The target is a stretch of filamentous hemagglutinin from Pseudomonadota, possibly a single domain of the full protein. Filamentous hemagglutinins are large bacterial proteins best known for helping cells adhere to surfaces and hosts.

Target sequence: MNPQGLSEAARAWEKHAGRQDGTFEPLKGNVAQKNAAANKFVNEVLGNPNTIKAELSRGGIEYRLLDGKGIRYNADGSFSGVLDPKRNK

The binder is a 63-residue minibinder whose two helices, joined by a short loop, both face the target.

Starting binder sequence: DKKYSPEDIENIFKEFMVQFQEFMDLIKKGGASSKEIVNEFRELMNYFDDLVEAIAVYAAQLQ

The predicted pose of the binder on its target:
Amino acid sequence: MNPQGLSEAARAWEKHAGRQDGTFEPLKGNVAQKNAAANKFVNEVLGNPNTIKAELSRGGIEYRLLDGKGIRYNADGSFSGVLDPKRNK
Amino acid sequence: DKKYSPEDIENIFKEFMVQFQEFMDLIKKGGASSKEIVNEFRELMNYFDDLVEAIAVYAAQLQ
């Protein structure tokens, strides 16, 4: 958790919400509310039976919903970040 | 198995560039802890690895 009290998932979400072409809407409310919303997203990704699991080059794991949003974990189990859908041109 | 077009490489590279900019913004802002910097760098390296794989696969397709 960073010095502002945001969880790693909430921090990653807000980073992606700041992107011009991202799909994550800015989180609302106080830190606790932001952490809860981000945690709900993580649980939705992990709990969805259609989630696509893929191994990363350094031994981490990526989980993507069918719409392409997702999360990544490092090989040691630490949270890495959230994912926007893959770019399409 | 896997095949990449030049367009796929471009899109993967664009994603890496965004992650790189976000990492540099963290550094330039100042005040980030050692743990935050390392965590953001690990995230950035995952995107770099995606790019390296795409280029390697594309190069192999030319053989």
């Amino acid at each position: 958790m960073n010095p502002q009290g945001l969880s790693e998932a909430a921090r990653a979400w807000e980073k992606h919400a700041g992107r011009q072409d991202g799909t994550f809407e800015p989180l609302k409310g106080n830190v606790a509310q932001k952490n809860a919303a981000a945690n709900k997203f993580v649980n939705e990704v992990l709990g969805n039976p259609n989630t696509i699991k893929a191994e990363l080059s350094r031994g981490g794991i990526e989980y993507r919903l069918l719409d392409g949003k997702g999360i990544r974990y490092n090989a040691d189990g630490s949270f890495s970040g959230v994912l926007d859908p893959k770019r399409n041109k | 198995d896997k095949k990449y077009s030049p367009e796929d490489i471009e899109n993967i590279f664009k994603e890496f560039m965004v992650q790189f900019q976000e990492f540099m913004d963290l550094i330039k802002k100042g005040g980030a802890s050692s743990k935050e910097i390392v965590n953001e760098f690990r995230e950035l390296m995952n995107y770099f690895d995606d790019l390296v794989e795409a280029i390697a696969v594309y190069a192999a397709q030319l053989q």

The site on the target is rich in positive charge. Its helices offer R11, K15 and H16, its strands R72, and its loops R19, R58, R87 and K89. Between these lie the acidic residues E8, E62 and D76, the polar S57, N74, S78 and S80, and a small apolar patch that includes L56 and V82.

In the starting model, binder helix 1 places E15 and E22 near target K15, R19 and R87, with V18 resting on R19. Binder helix 2 pairs E40 with R11 and K15, R42 with D76, D49 with R58, and D50 with R72, while N46 hydrogen-bonds to S80.

All structures and binding outcomes here are computed, not measured, and whether any of these designs binds in reality is unknown. Each design is compared with the parent, meaning the best-scoring design up to that point.

## Design 1: N46->R

N46 sits on binder helix 2, where its side chain hydrogen-bonds to target S80 in the starting model. The mutation replaces a mid-sized neutral side chain with a long, positively charged one. It is predicted to be severely damaging, and the starting design remains the parent. The model no longer settles on a reliable placement for the binder, so no new contacts can be read. A likely reason is charge: target R72 is close by, and a second arginine would be repelled by it.

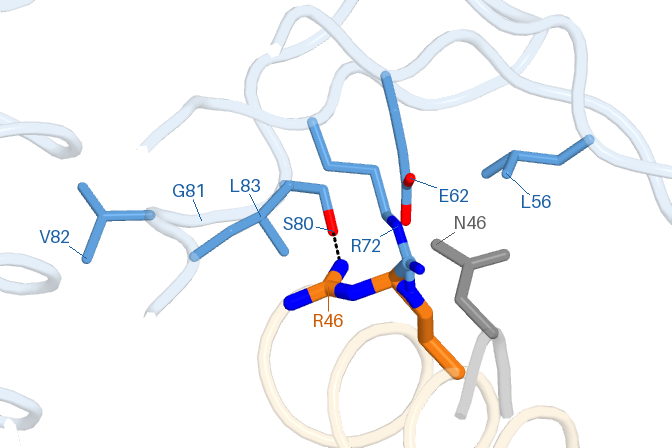
Close-up of N46->R, with the old side chain in gray, the new one in orange, and target residues L56, E62, R72, S80, G81, V82 and L83 in blue. In every panel, a dashed line is a polar contact in that particular model; the discussion ignores those that don't recur across predictions.

## Design 2: E15->S

E15, on binder helix 1, forms salt bridges with two target arginines, R19 and R87. Serine is shorter and carries no charge. Predicted binding is greatly reduced, and the parent is unchanged. Again the model gives no dependable pose. The probable cause is the loss of a negative charge that answers two positive ones, which serine's small hydroxyl cannot replace.

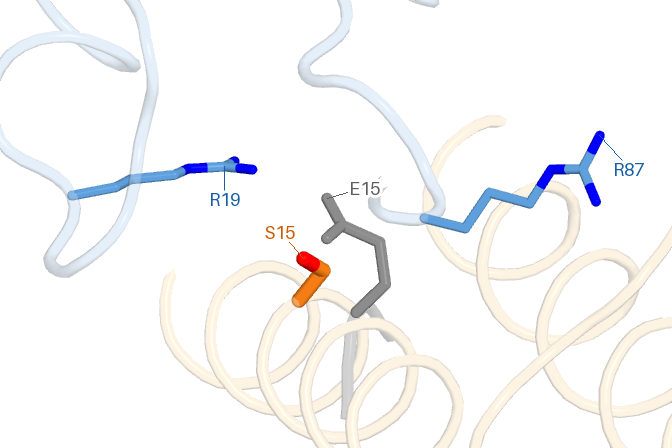
Close-up of E15->S with target residues R19 and R87.

## Design 3: E7->L and E40->D

Two mutations arrive together. E7, near the start of binder helix 1, only grazes target K89. E40, on binder helix 2, makes salt bridges with target R11 and K15. The modelled interface improves, and this double mutant becomes the parent. D40 keeps both salt bridges, while L7 makes only slight contact with target N88. Elsewhere, binder K35 gains a salt bridge with target E8, and E22 now lies against R19 but gives up its salt bridge with K15; Q19 also loses its hydrogen bond to K15. Aspartate presumably works at position 40 because it retains the negative charge, but the pair was not separated, so neither mutation can be credited alone.

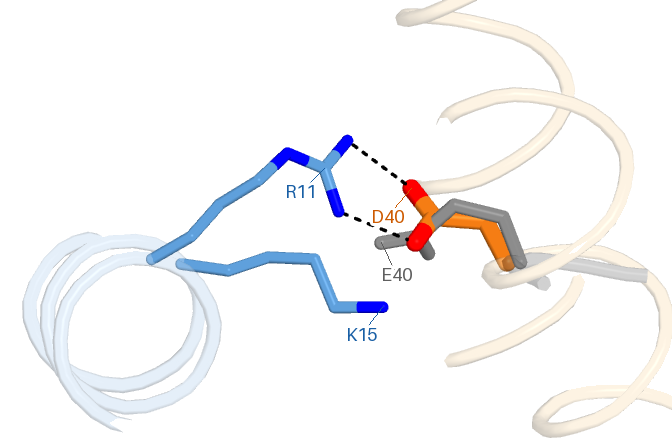
Close-up of E40->D with target residues R11 and K15.

## Design 4: E22->D

In the current parent, E22 on binder helix 1 lies against target R19 and forms a salt bridge with it. Aspartate has the same charge on a side chain one carbon shorter. Predicted binding is essentially unchanged, so the parent stays. D22 holds the salt bridge with R19 but loses the closer packing. The result suggests that charge matters more here than the extra length.

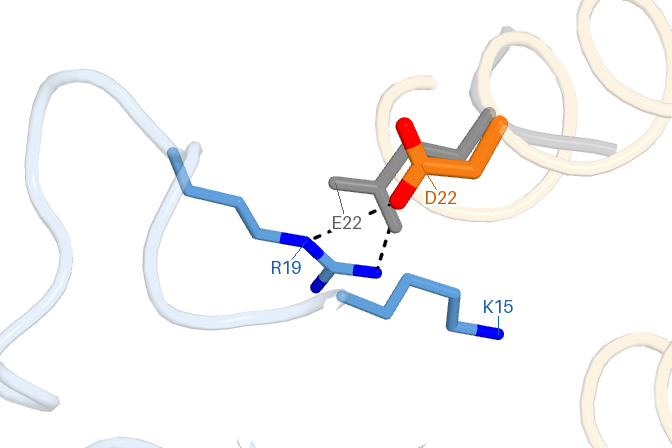
Close-up of E22->D with target residues K15 and R19.

## Design 5: G31->K

G31 lies in the loop joining the two binder helices and has no steady contact with the target. Lysine adds a long, positively charged side chain. The mutation is predicted to be tolerated, scoring level with the parent, which is kept. K31 finds no lasting target contact either, and the only listed change is that E22 no longer packs against R19. The simplest inference is that this position is too far from the target for its side chain to matter much.

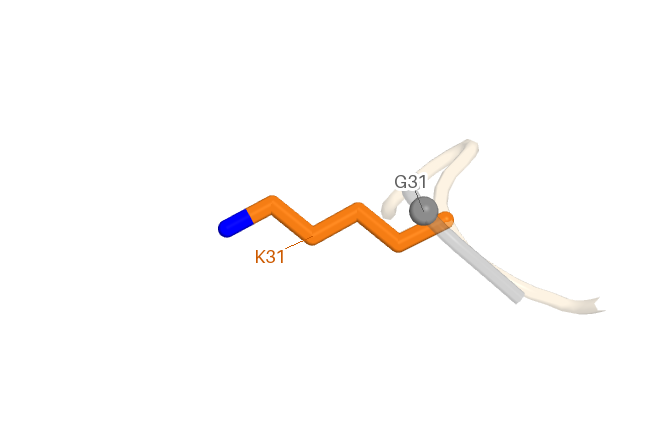
Close-up of G31->K, where no target residue is close enough to be drawn.

## Design 6: L26->W

L26, toward the end of binder helix 1, brushes target R11 and little else. Tryptophan is also largely apolar, but much bulkier. This design scores far below the parent in the predictions and is not carried forward. W26 still makes only marginal contact with R11. Binder E43 gains packing against S80, while K35 loses its salt bridge with E8 and D49 its packing against S57. These contact changes do not fully explain so large a drop; the added bulk may simply be hard to accommodate.

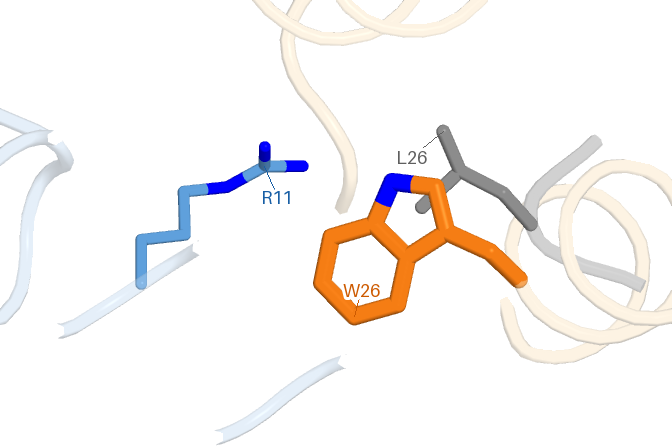
Close-up of L26->W with target residue R11.

## Design 7: Y47->D

Y47, on binder helix 2, lightly touches target H16, R72, V82 and L83. The mutation exchanges a large aromatic ring for a small acid. Predicted binding is improved, and this design becomes the parent. D47 forms a salt bridge with R72. On helix 1, Q19 regains its hydrogen bond to K15 and E22 its salt bridge with K15, while the side chain of N39 hydrogen-bonds to the backbone of S80. There are losses too: R42 gives up contacts with N74 and S78, and E43 its salt bridge with K15. The gain plausibly comes from trading diffuse aromatic contact for a direct charge pair with R72.

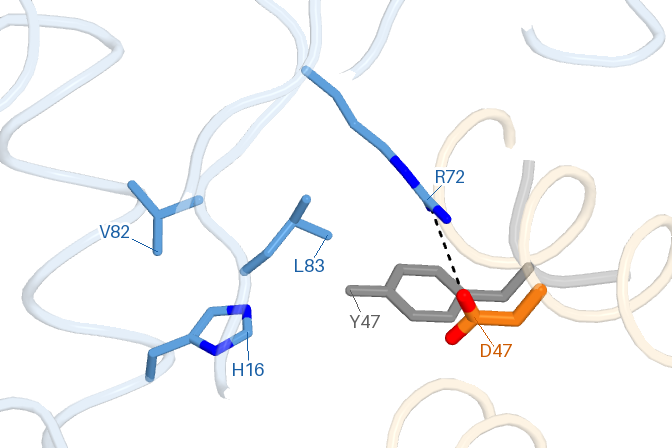
Close-up of Y47->D with target residues H16, R72, V82 and L83.

## Design 8: V18->H

V18 rests against target R19 from the middle of binder helix 1. Histidine is larger and polar. The modelled interface deteriorates, and the parent is retained. H18 still packs against R19 and adds both packing and a hydrogen bond with target D21. Around it, however, N11 loses its hydrogen bond to the backbone of R87, E15 its salt bridge with R87, and E22 its packing against R19. It seems that the larger side chain disturbs its neighbors by more than its new hydrogen bond repays.

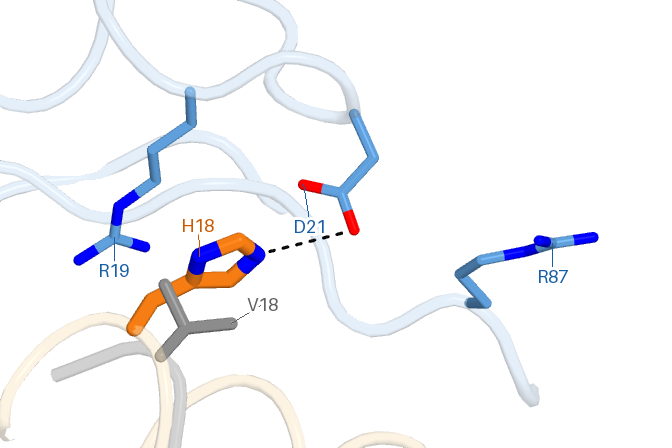
Close-up of V18->H with target residues R19, D21 and R87.

## Design 9: A60->K

A60 is near the far end of binder helix 2 and has no steady target contact. Lysine brings length and positive charge. Predicted binding is unchanged, and the parent stays in place. K60 makes no steady contact of its own, and no other contact shifts. Position 60 appears to lie outside the interface.

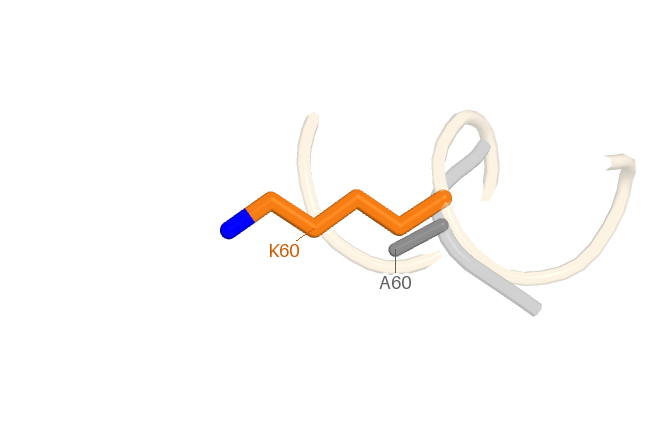
Close-up of A60->K, where no target residue is close enough to be drawn.

## Design 10: L26->D

This design returns to L26, which in the current parent still just brushes target R11. The replacement is now small and negatively charged. The mutation is predicted to be highly damaging, and the parent does not change. No trustworthy pose emerges, even though an acid near R11 might look favorable on charge alone. The contacts offer no direct explanation; perhaps this position needs an apolar side chain for the binder's own packing.

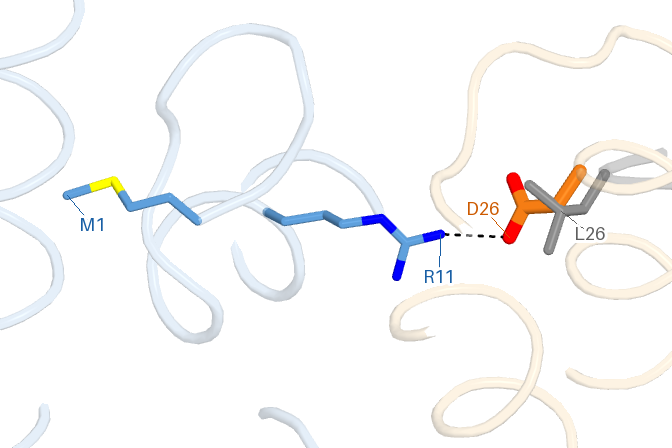
Close-up of L26->D with target residues M1 and R11.

## Design 11: E22->D and L26->D

Here L26->D is combined with E22->D. In the parent, E22 packs against target K15 and R19 and forms salt bridges with both, while L26 makes its usual slight contact with R11. The pair scores far below the parent in the predictions and is set aside. The binder's placement is again unreliable. Since L26->D alone produces a similarly large loss, it is enough to account for this one, and the shorter acid at position 22 evidently does not rescue it.

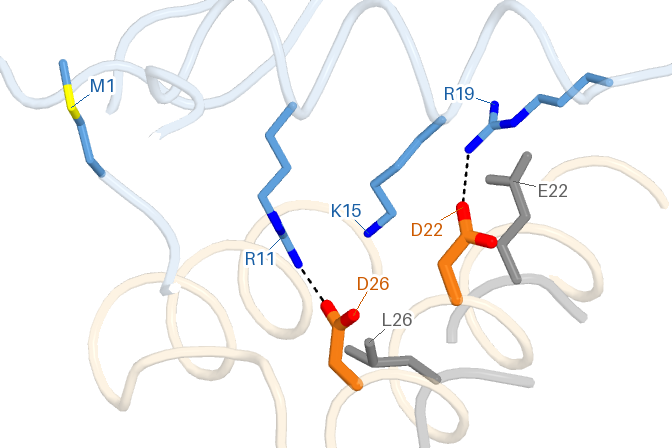
Close-up of E22->D and L26->D with target residues M1, R11, K15 and R19.

## Design 12: V18->H and E36->D

V18->H returns, now alongside E36->D. V18 packs against target R19, and E36, early in binder helix 2, packs against R11 and forms a salt bridge with it. Predicted binding is reduced, and the parent holds. D36 preserves both contacts with R11, and H18 again reaches D21, yet E15 loses its salt bridge with R87 and E22 its packing against R19. The histidine alone is also predicted to weaken binding, so it probably accounts for much of this result; the effect of E36->D by itself remains unknown.

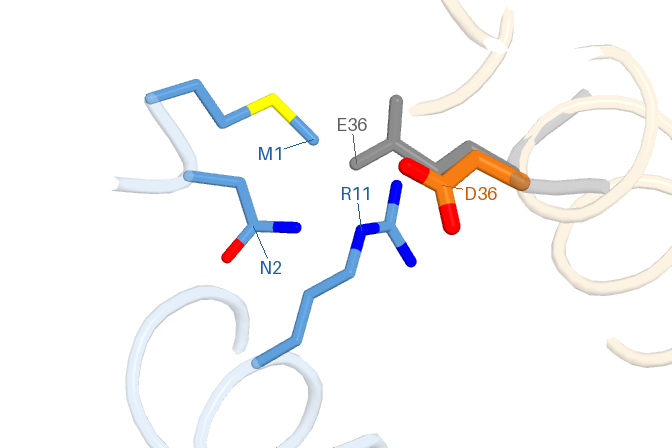
Close-up of E36->D with target residues M1, N2 and R11.

## Design 13: D50->V

D50, on binder helix 2, forms a salt bridge with target R72. Valine removes the charge and offers a compact apolar surface. The mutation is predicted to be advantageous, and the design becomes the parent. V50 packs against target L56, as does N46, while E43 now packs against R72 and R42 against N74. In exchange, E22 loses packing against R19 and D49 against S57. An apolar side chain likely suits L56 better than a charged one, and D47 remains available to pair with R72.

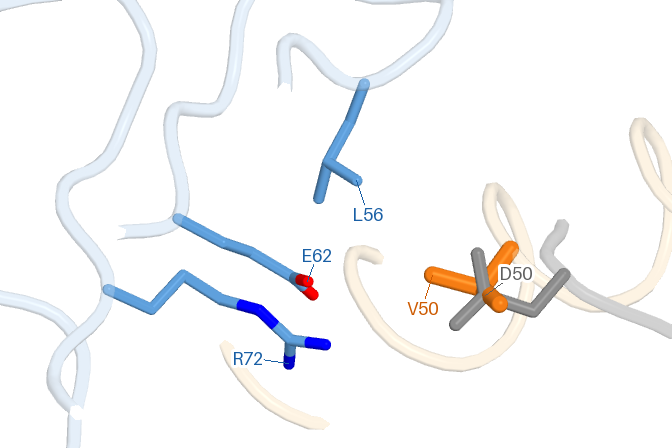
Close-up of D50->V with target residues L56, E62 and R72.

## Design 14: E22->D

The same substitution at position 22 is tried in the new parent, where E22 packs against target K15 and forms salt bridges with K15 and R19. The predictions place this design level with the parent, which is kept. D22 still packs against K15 and pairs with R19, but no longer forms the salt bridge with K15; Q19 gains a hydrogen bond to R19. As before, keeping the negative charge appears sufficient.

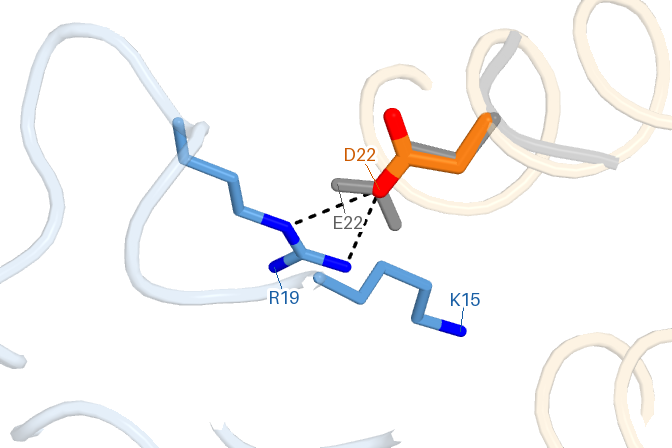
Close-up of E22->D with target residues K15 and R19.

## Design 15: D47->Y

This mutation restores the original tyrosine at position 47, replacing the aspartate that forms a salt bridge with target R72. The design scores below the parent in the predictions and is not adopted. Y47 makes only light contact with H16, R19, R72, V82 and L83. On helix 1, E15 loses its salt bridges with R19 and R87, and Q19 exchanges its hydrogen bond to K15 for one to R19. The lost charge pair with R72 is a reasonable explanation, consistent with the opposite change at this position.

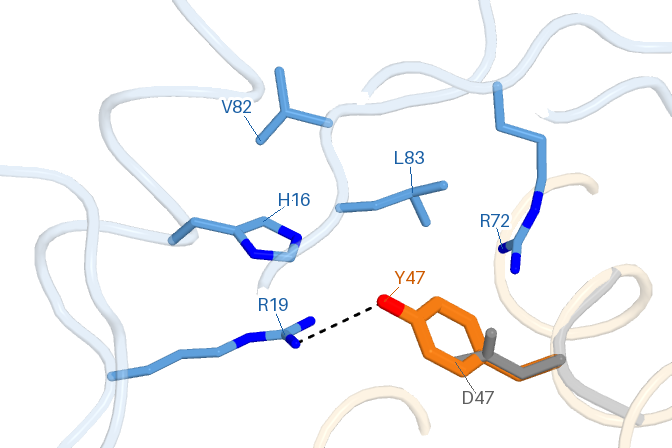
Close-up of D47->Y with target residues H16, R19, R72, V82 and L83.

## Design 16: E22->K

E22 packs against target K15 and forms salt bridges with K15 and R19. Lysine is similar in length but reverses the charge. Predicted binding falls sharply, and the parent stands. No reliable pose is found. Like charges offer the clearest reason: K22 would face two positive target residues where an acid had paired with them.

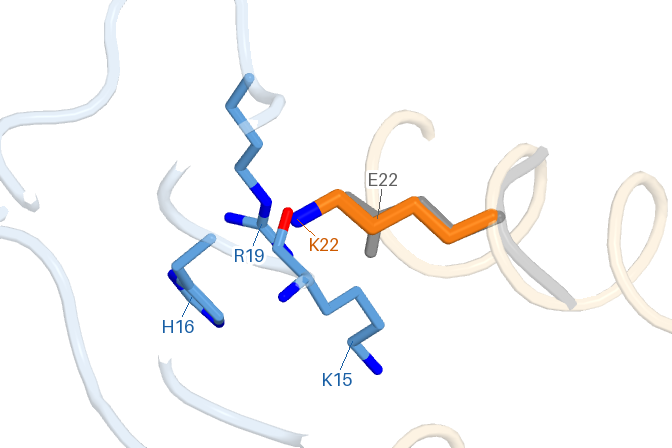
Close-up of E22->K, laid onto the earlier design's pose, with target residues K15, H16 and R19.

## The best design and what the target wants

The overall best is the parent established by D50->V. It carries E7->L, E40->D, Y47->D and D50->V, and is predicted to bind far better than the starting design.

Final binder sequence: DKKYSPLDIENIFKEFMVQFQEFMDLIKKGGASSKEIVNDFRELMNDFDVLVEAIAVYAAQLQ

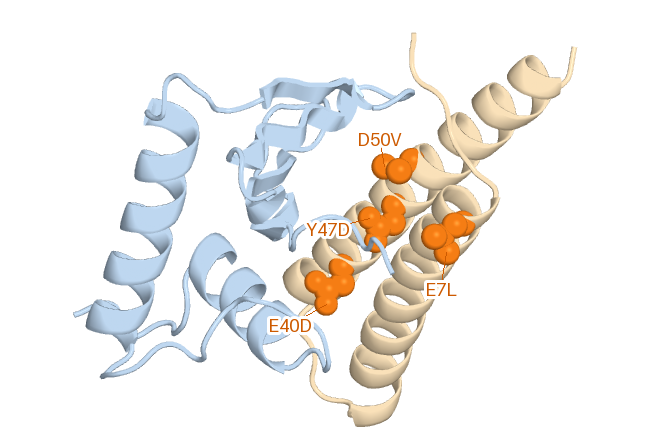
The whole final complex, with the target in pale blue, the binder in pale orange, and the side chains that differ from the start as orange spheres.

The predictions favor a binder that meets this basic surface with well-placed acids. On helix 1, position 15 calls for glutamate facing target R19 and R87; serine there is strongly disfavored. Position 22 needs a negative charge near K15 and R19, with glutamate and aspartate about equal and lysine to be avoided. On helix 2, position 47 favors aspartate, paired with R72, over tyrosine. Position 40 accepts aspartate opposite R11 and K15, although its benefit cannot be separated from that of leucine at position 7.

Acid is not the answer everywhere. Position 50 favors valine, which meets target L56, over aspartate. Position 18 favors compact valine beside R19 over histidine. Position 46 suits asparagine, which in the final model hydrogen-bonds to N74 and S80, and arginine should be kept away from it. Leucine should stay at position 26, where both a bulky tryptophan and a charged aspartate are predicted to be very costly, for reasons the contacts leave unclear.

Other contacts in the final model fit the same logic of opposite charges, though no mutation tests them alone: binder E36 pairs with R11, D49 with R58, K35 with E8, and R42 with D76. Positions 31 and 60 tolerate lysine but offer no predicted gain, so the predictions favor spending changes on the helix faces that meet the target.